The target is a DUF402 domain-containing protein from Halobacteria: MTDRDGETLAVEREISAGGTYDALGTPRAAGDIAHTKFREGRWWYPTTYRSADGEHKGTYVNICTPVELFPDTVRYVDLHVDVIKYPDGTVERVDDDELDAAVEAGNLPEALAEKARSVAASIERAI

The starting binder is a nanobody, numbered sequentially along its chain: QVQLQESGGGLVEAGGSLRLSCLGSGLIPGLLLMGWFRQAPGKEREFVASILDDFGWTNYADSVKGRFTISRDNAKNTVYLQMSSLKPEDTAVYYCAGLDGDGNWVWGQGTQVTVSS

The two are predicted to dock like this:
């Protein structure tokens, strides 16, 4: 299900099969809801997972280049580092090593990596 | 350009209640993560509470859990902090803040809360 108001795109999808959310390490159940909210020009977007009954199963925040909304697609480049809020309220910043490796390999400018680190730090402060 | 303006601060006796408001001008719907911080004299600014737009997700500092409630009314471009069971150690300048799309915190100018014993 998609809800759009020009500069914002909210995407909800129902999880169809059980398992484990790889990034969160939490149980995934059929009927769970994933809710992602994009905004034009934002360097980050959250995905919140909940059970059908509304129990929070975690929030995963991707850091990216500014989101571009098109009529039929969303464009951005993933900047590797992510911030996770687990169901117990703990917060973890992950994959700085992937970001560092991308810079070292010449796949990402240092200025862009520093921006990604700054955005991640800002989110960690209050999520 | 988003600007935040706090109101509702004042002098209150210990055990009392106070409601802070944070009115945004400009494009508040773009401030998905908003919150309250406070700074007592001679102390560093500390986190108090935050709210994420979707699902009403909230987070609280341990020192205020059970006493303070953050809420958000996007139609009015306003974030609230309901404070109850106030203690002298809650005395501080309270700042509203929001995370913009560039990953920079937007800060209000602050409102003084003074809790007398």
């Amino acid at each position: 299900m998609t809800d759009r108001d020009g500069e914002t795109l909210a995407v909800e999808r129902e999880i169809s099969a059980g398992g484990t959310y790889d990034a969160l390490g939490t149980p995934r159940a059929a009927g769970d809801i994933a809710h992602t909210k994009f905004r034009e020009g934002r360097w980050w977007y959250p995905t919140t997972y909940r059970s059908a009954d509304g129990e929070h199963k975690g929030t995963y925040v991707n850091i990216c280049t500014p989101v571009e909304l098109f009529p039929d697609t969303v464009r951005y480049v993933d900047l590797h580092v992510d911030v996770i809020k687990y169901p117990d309220g703990t917060v973890e910043r992950v994959d700085d090593d992937e970001l560092d490796a991308a810079v070292e390999a010449g796949n990402l400018p240092e200025a862009l990596a520093e921006k990604a680190r700054s955005v991640a730090a800002s989110i960690e402060r209050a999520i | 350009q988003v600007q935040l303006q706090e109101s509702g601060g004042g002098l209150v006796e210990a055990g009392g209640s106070l409601r802070l408001s944070c009115l945004g001008s400009g494009l508040i719907p773009g401030l998905l993560l908003m919150g309250w911080f406070r700074q007592a004299p001679g102390k560093e600014r500390e986190f108090v509470a935050s709210i994420l737009d979707d699902f009403g997700w909230t987070n609280y500092a341990d020192s205020v859990k059970g006493r303070f409630t953050i809420s958000r009314d996007n139609a009015k471009n306003t974030v609230y902090l309901q404070m109850s069971s106030l203690k002298p150690e809650d005395t501080a300048v309270y700042y509203c803040a929001g995370l913009d799309g560039d990953g920079n915190w937007v800060w209000g100018q602050g409102t003084q809360v003074t809790v007398s014993s």

The site spans a helix, a neighboring sheet and their loops. The target's helix presents S122, I123, R125 and A126, followed by the terminal I127. Its sheet presents K37, R39, W44, P46 and K85, and a loop carries R42 and W43. All structures and effects on binding here are computational predictions, not experimental measurements. Each design is compared with the parent sequence, the best one so far.

## Design 1: G30Y

G30Y likely makes the nanobody a much looser binder. In the parent sequence, this CDR1 glycine hydrogen-bonds through its backbone to the target's R42. The mutant has no reliable modelled pose, so the cause is uncertain, but a large ring may not fit here.

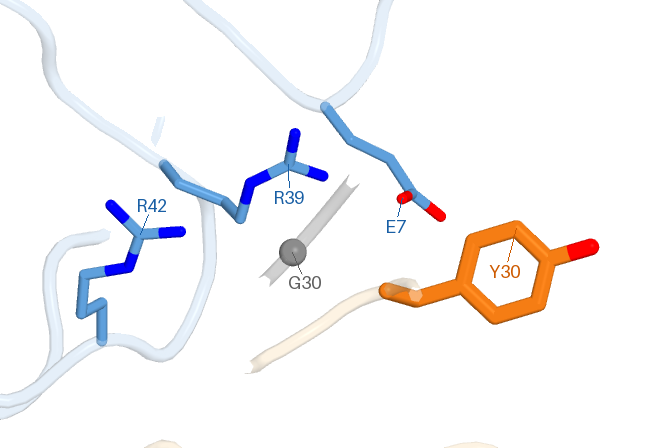
G30Y near the target's R39 and R42, with the old side chain gray, the new one orange and target residues blue. Here and below, any dashes link polar atoms that lie close in one sampled model; the text follows the consensus of the predictions, so the two can differ.

## Design 2: L99F

In the presence of L99F, predicted binding falls sharply. The CDR3 leucine sits against the target's W44, S122 and I123, between sheet and helix. Phenylalanine is also hydrophobic, but the complex cannot be modelled with confidence, suggesting that its rigid ring is too bulky for the space.

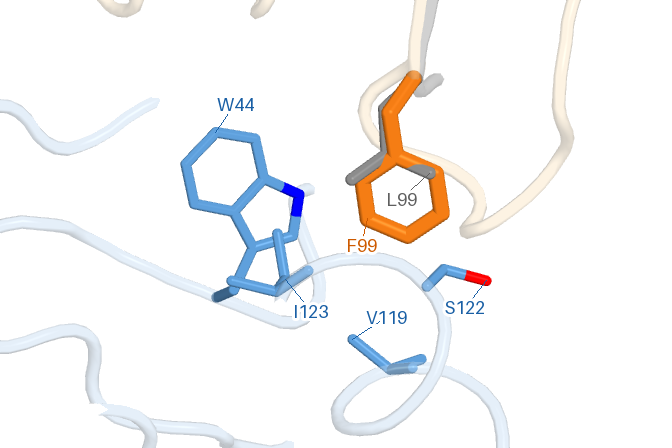
L99F with the target's W44, V119, S122 and I123.

## Design 3: N59Y

With N59Y, expected affinity is diminished. The CDR2 asparagine touches the target's I127 and hydrogen-bonds to its backbone. Tyrosine rests against I127 and K85 but gives up that bond. The pose shifts, creating some contacts and breaking others, including the binder's G30 bond to the target's R42. Added surface apparently does not repay these losses.

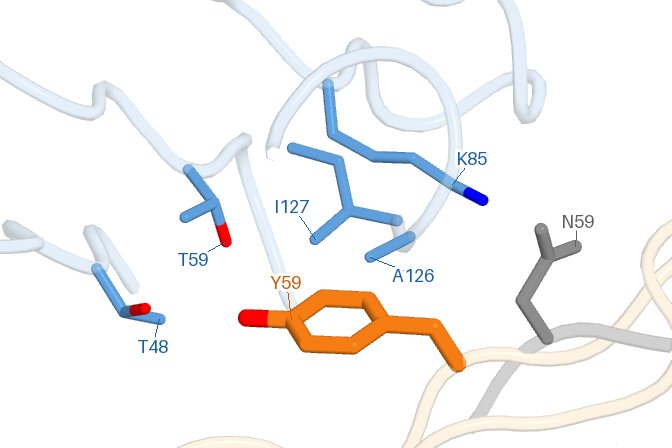
N59Y with the target's K85, A126 and I127.

## Design 4: L99I

L99I seems to hurt binding in the model. Isoleucine keeps the target's W44 and S122 but trades I123 for A126, while the binder's framework residues F37 and F47 lose touch with the helix. Together with the phenylalanine result, this suggests that position 99 selects for leucine's shape as well as its hydrophobicity.

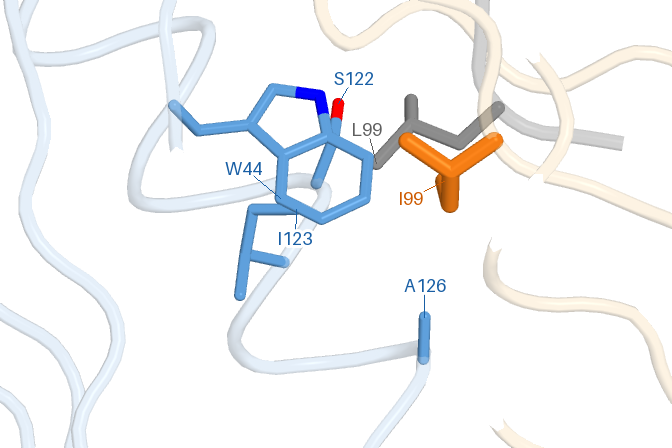
L99I with the target's W44, S122, I123 and A126.

## Design 5: W105T

W105T is classed as strongly affinity-reducing by prediction. The CDR3 tryptophan covers the target's S122 and A126 and hydrogen-bonds to the S122 backbone. No dependable pose emerges with threonine, which is probably too short to supply either the broad surface or the bond.

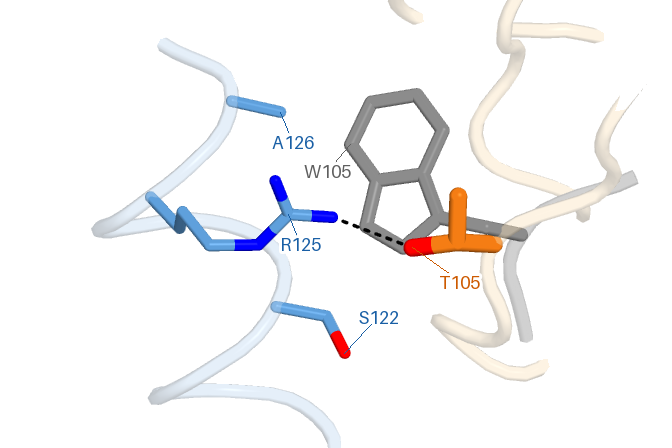
W105T with the target's S122, R125 and A126.

## Design 6: S50G

S50G is expected to loosen binding. The CDR2 serine nestles against the target's A126 and hydrogen-bonds to its backbone. Glycine makes no lasting contact, and the binder's L32 and F37 also lose contacts. The small hydroxyl plausibly secures the end of the helix, where backbone carbonyls lack their usual helical partners.

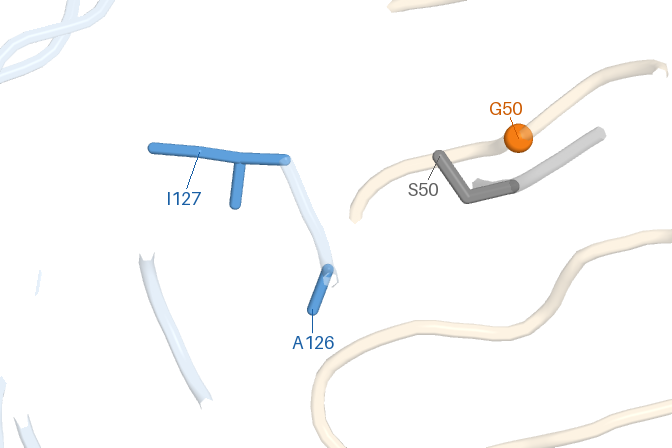
S50G with the target's A126 and I127.

## Design 7: S50T and F55R

With S50T and F55R together, computed binding is greatly diminished, and the pose is uncertain. Threonine adds a methyl group beside the target's A126. Arginine replaces a CDR2 ring that lies against the target's H35, T48 and R50, bringing like charges together. Crowding or repulsion could be responsible, and the pair does not separate them.

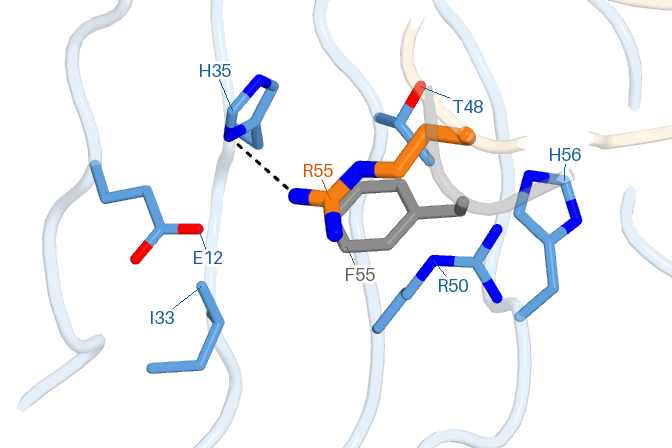
F55R with the target's H35, T48 and R50.

## Design 8: G30S and N59T

Predicted affinity improves with G30S and N59T. The binder's S30 touches the target's R39 in place of the former backbone bond to R42. The binder's T59 preserves both the contact and the hydrogen bond with I127 and adds a hydrogen bond to the target's K85. Small polar residues appear to suit positions where tyrosine fares poorly, though neither mutation can be credited alone. Both enter the parent sequence.

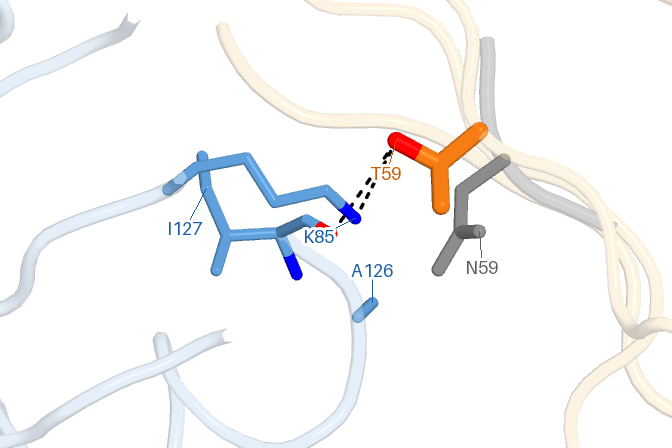
N59T with the target's K85, A126 and I127.

## Design 9: L32N

L32N seems to hurt modelled binding severely. The CDR1 leucine lies against the target's R42, W44 and P46. Asparagine hydrogen-bonds to R42 and still touches W44, but loses P46. A polar amide is probably a poor cover for this largely nonpolar patch, even with a new hydrogen bond.

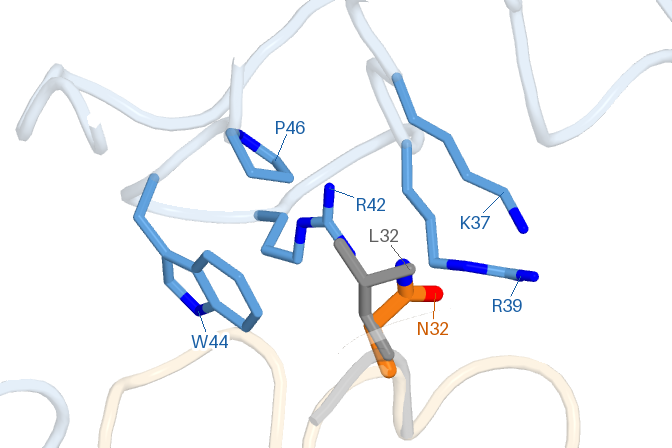
L32N with the target's R42, W44 and P46.

## Design 10: G101N

The prediction classes G101N as affinity-enhancing. The CDR3 glycine offers only a backbone-to-backbone hydrogen bond with the target's W43. Asparagine retains it, adds a bond to the E40 backbone and fits against G41 and R42. The gain likely comes from engaging more of this loop without sacrificing the existing bond. G101N joins the parent sequence.

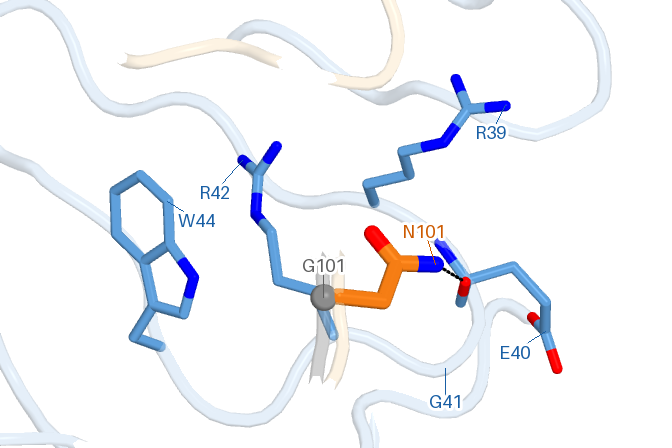
G101N with the target's E40, G41 and R42.

## Design 11: W57S and D102S

W57S with D102S likely makes the binder neither tighter nor looser. In CDR2, S57 gives up the tryptophan's contacts with the target's T48 and H56 but hydrogen-bonds to K85, as does the backbone of the binder's T58. In CDR3, S102 loses a hydrogen bond to the target's W43 and keeps the backbone bond to K115. Gains may offset losses, and the parent sequence stays unchanged.

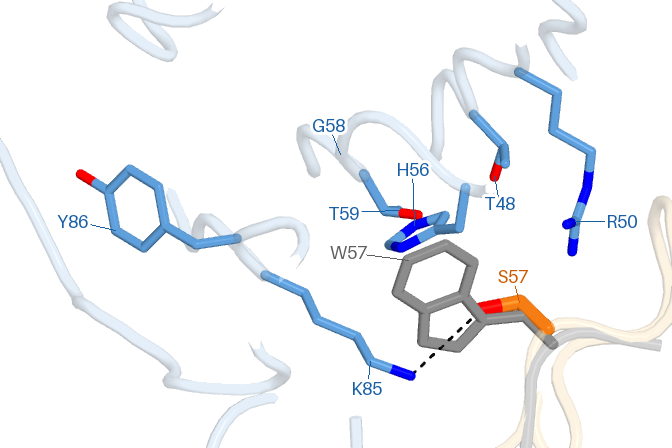
W57S with the target's T48, H56 and K85.

## Design 12: L33A and N101D

In the presence of L33A and N101D, predicted binding drops steeply. The CDR1 leucine touches the target's W44, A126 and I127, whereas alanine reaches only A126, and the neighboring L32 loses contacts too. The binder's D101 forms salt bridges with the target's R39 and R42 but loses the E40 bond. Lost hydrophobic contact is a plausible cause, although neither mutation is isolated.

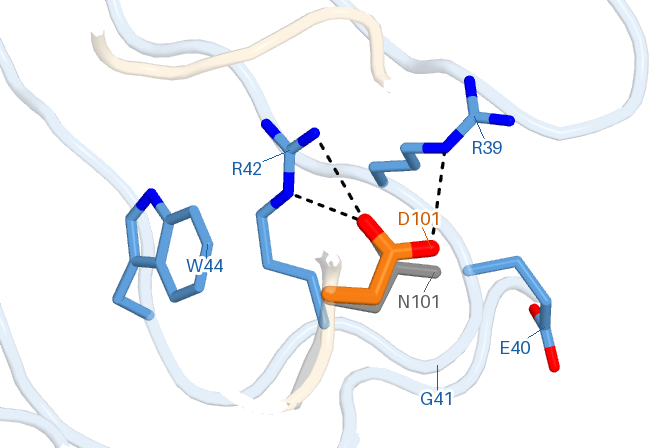
N101D near the target's R39, E40 and R42.

## Design 13: G103A

Expected affinity is much diminished by G103A. This CDR3 position keeps its backbone bond to the target's S122, and the new methyl group touches V119. However, the binder's L33, F37 and S50 lose contacts with the target's W44, R125 and A126, respectively. Even a methyl group may prevent close seating on the helix, or the loop may need glycine's flexibility.

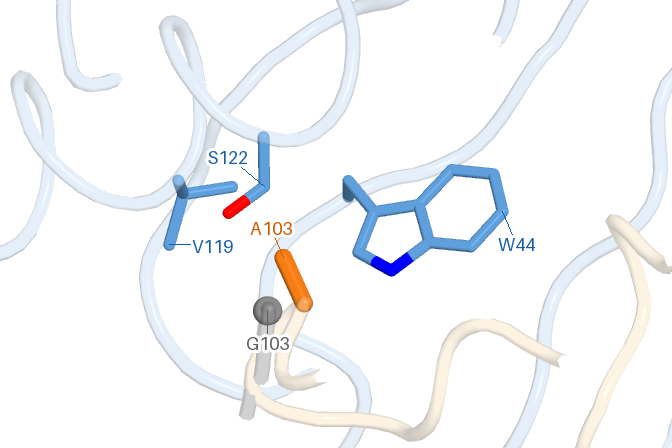
G103A with the target's W44, V119 and S122.

## Design 14: W57D and N101D

W57D with N101D seems binding-neutral in the model. The binder's D57 exchanges contacts with the target's T48 and H56 for a salt bridge to K85 and a hydrogen bond to the target's T59. The binder's D101 pairs with the target's R39 but again loses the E40 bond. The new charge pairs bring no net gain and are not carried forward. Tolerance of N101D here points toward L33A as the main liability in design 12, without proving it.

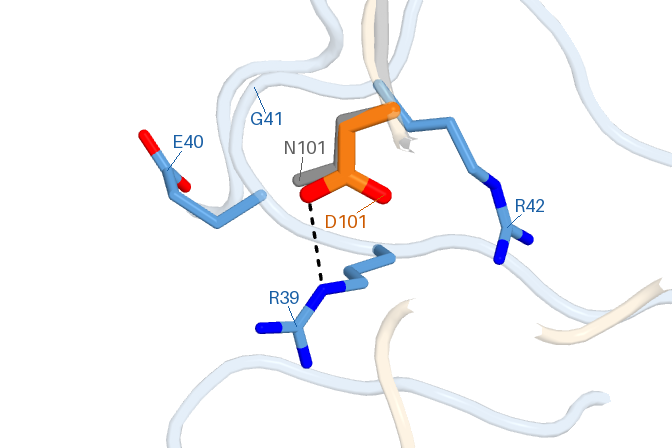
N101D with the target's R39, E40, G41 and R42.

## Design 15: D102S

D102S alone is classed as affinity-neutral by prediction. The backbone bond to the target's K115 persists, while the hydrogen bond to W43 and the binder's D53 salt bridge with the target's K37 disappear. The aspartate side chain therefore seems dispensable. Since design 11 is also neutral, W57S probably has little net effect either.

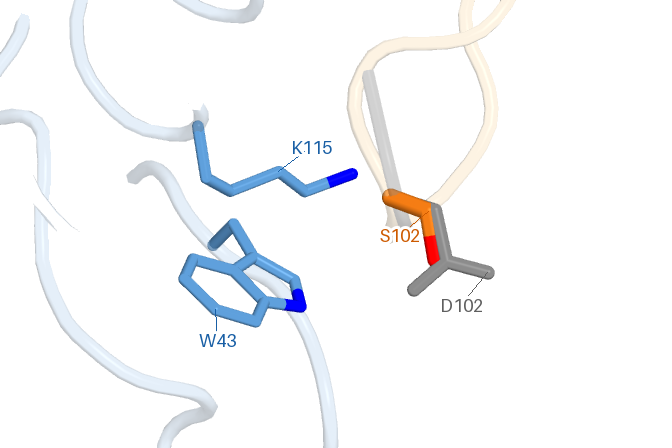
D102S with the target's W43 and K115.

## The resulting binder

The best design carries G30S, N59T and G101N, and is predicted to bind far better than the starting nanobody, with a confidently modelled interface.

Its sequence is: QVQLQESGGGLVEAGGSLRLSCLGSGLIPSLLLMGWFRQAPGKEREFVASILDDFGWTTYADSVKGRFTISRDNAKNTVYLQMSSLKPEDTAVYYCAGLDNDGNWVWGQGTQVTVSS

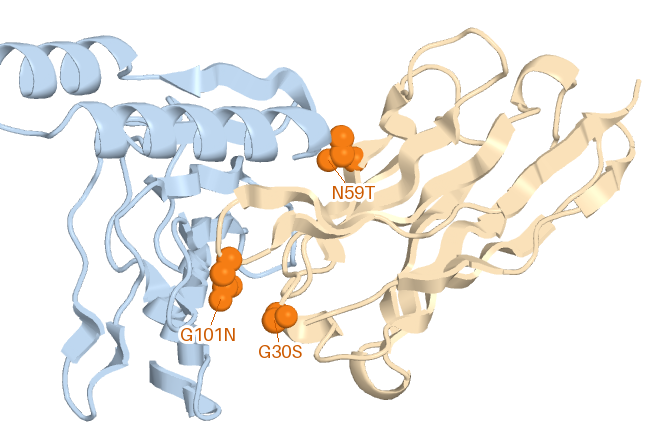
The whole final complex, with the target pale blue, the binder pale orange and side chains that differ from the start as orange spheres.

## What the target wants

The predictions favor a closely fitted hydrophobic center: leucines at binder positions 32, 99 and probably 33 around the target's W44, and tryptophan at 105 against the helix. They also favor glycine at binder position 103 and serine at 50, where the helix lies close.

Around this center, the models prefer compact polar side chains that reach the target's backbone: threonine at binder position 59 for I127, accompanied by serine at 30, and asparagine at 101 for the E40 loop. Binder positions 57 and 102 appear more permissive.

The predictions disfavor tyrosine at 30 or 59, phenylalanine or isoleucine at 99, asparagine at 32, and the pairing of S50T with F55R. Although the site is rich in basic residues, added salt bridges bring no computed gain in the combinations tried, so preserving fit and backbone hydrogen bonds appears to matter more.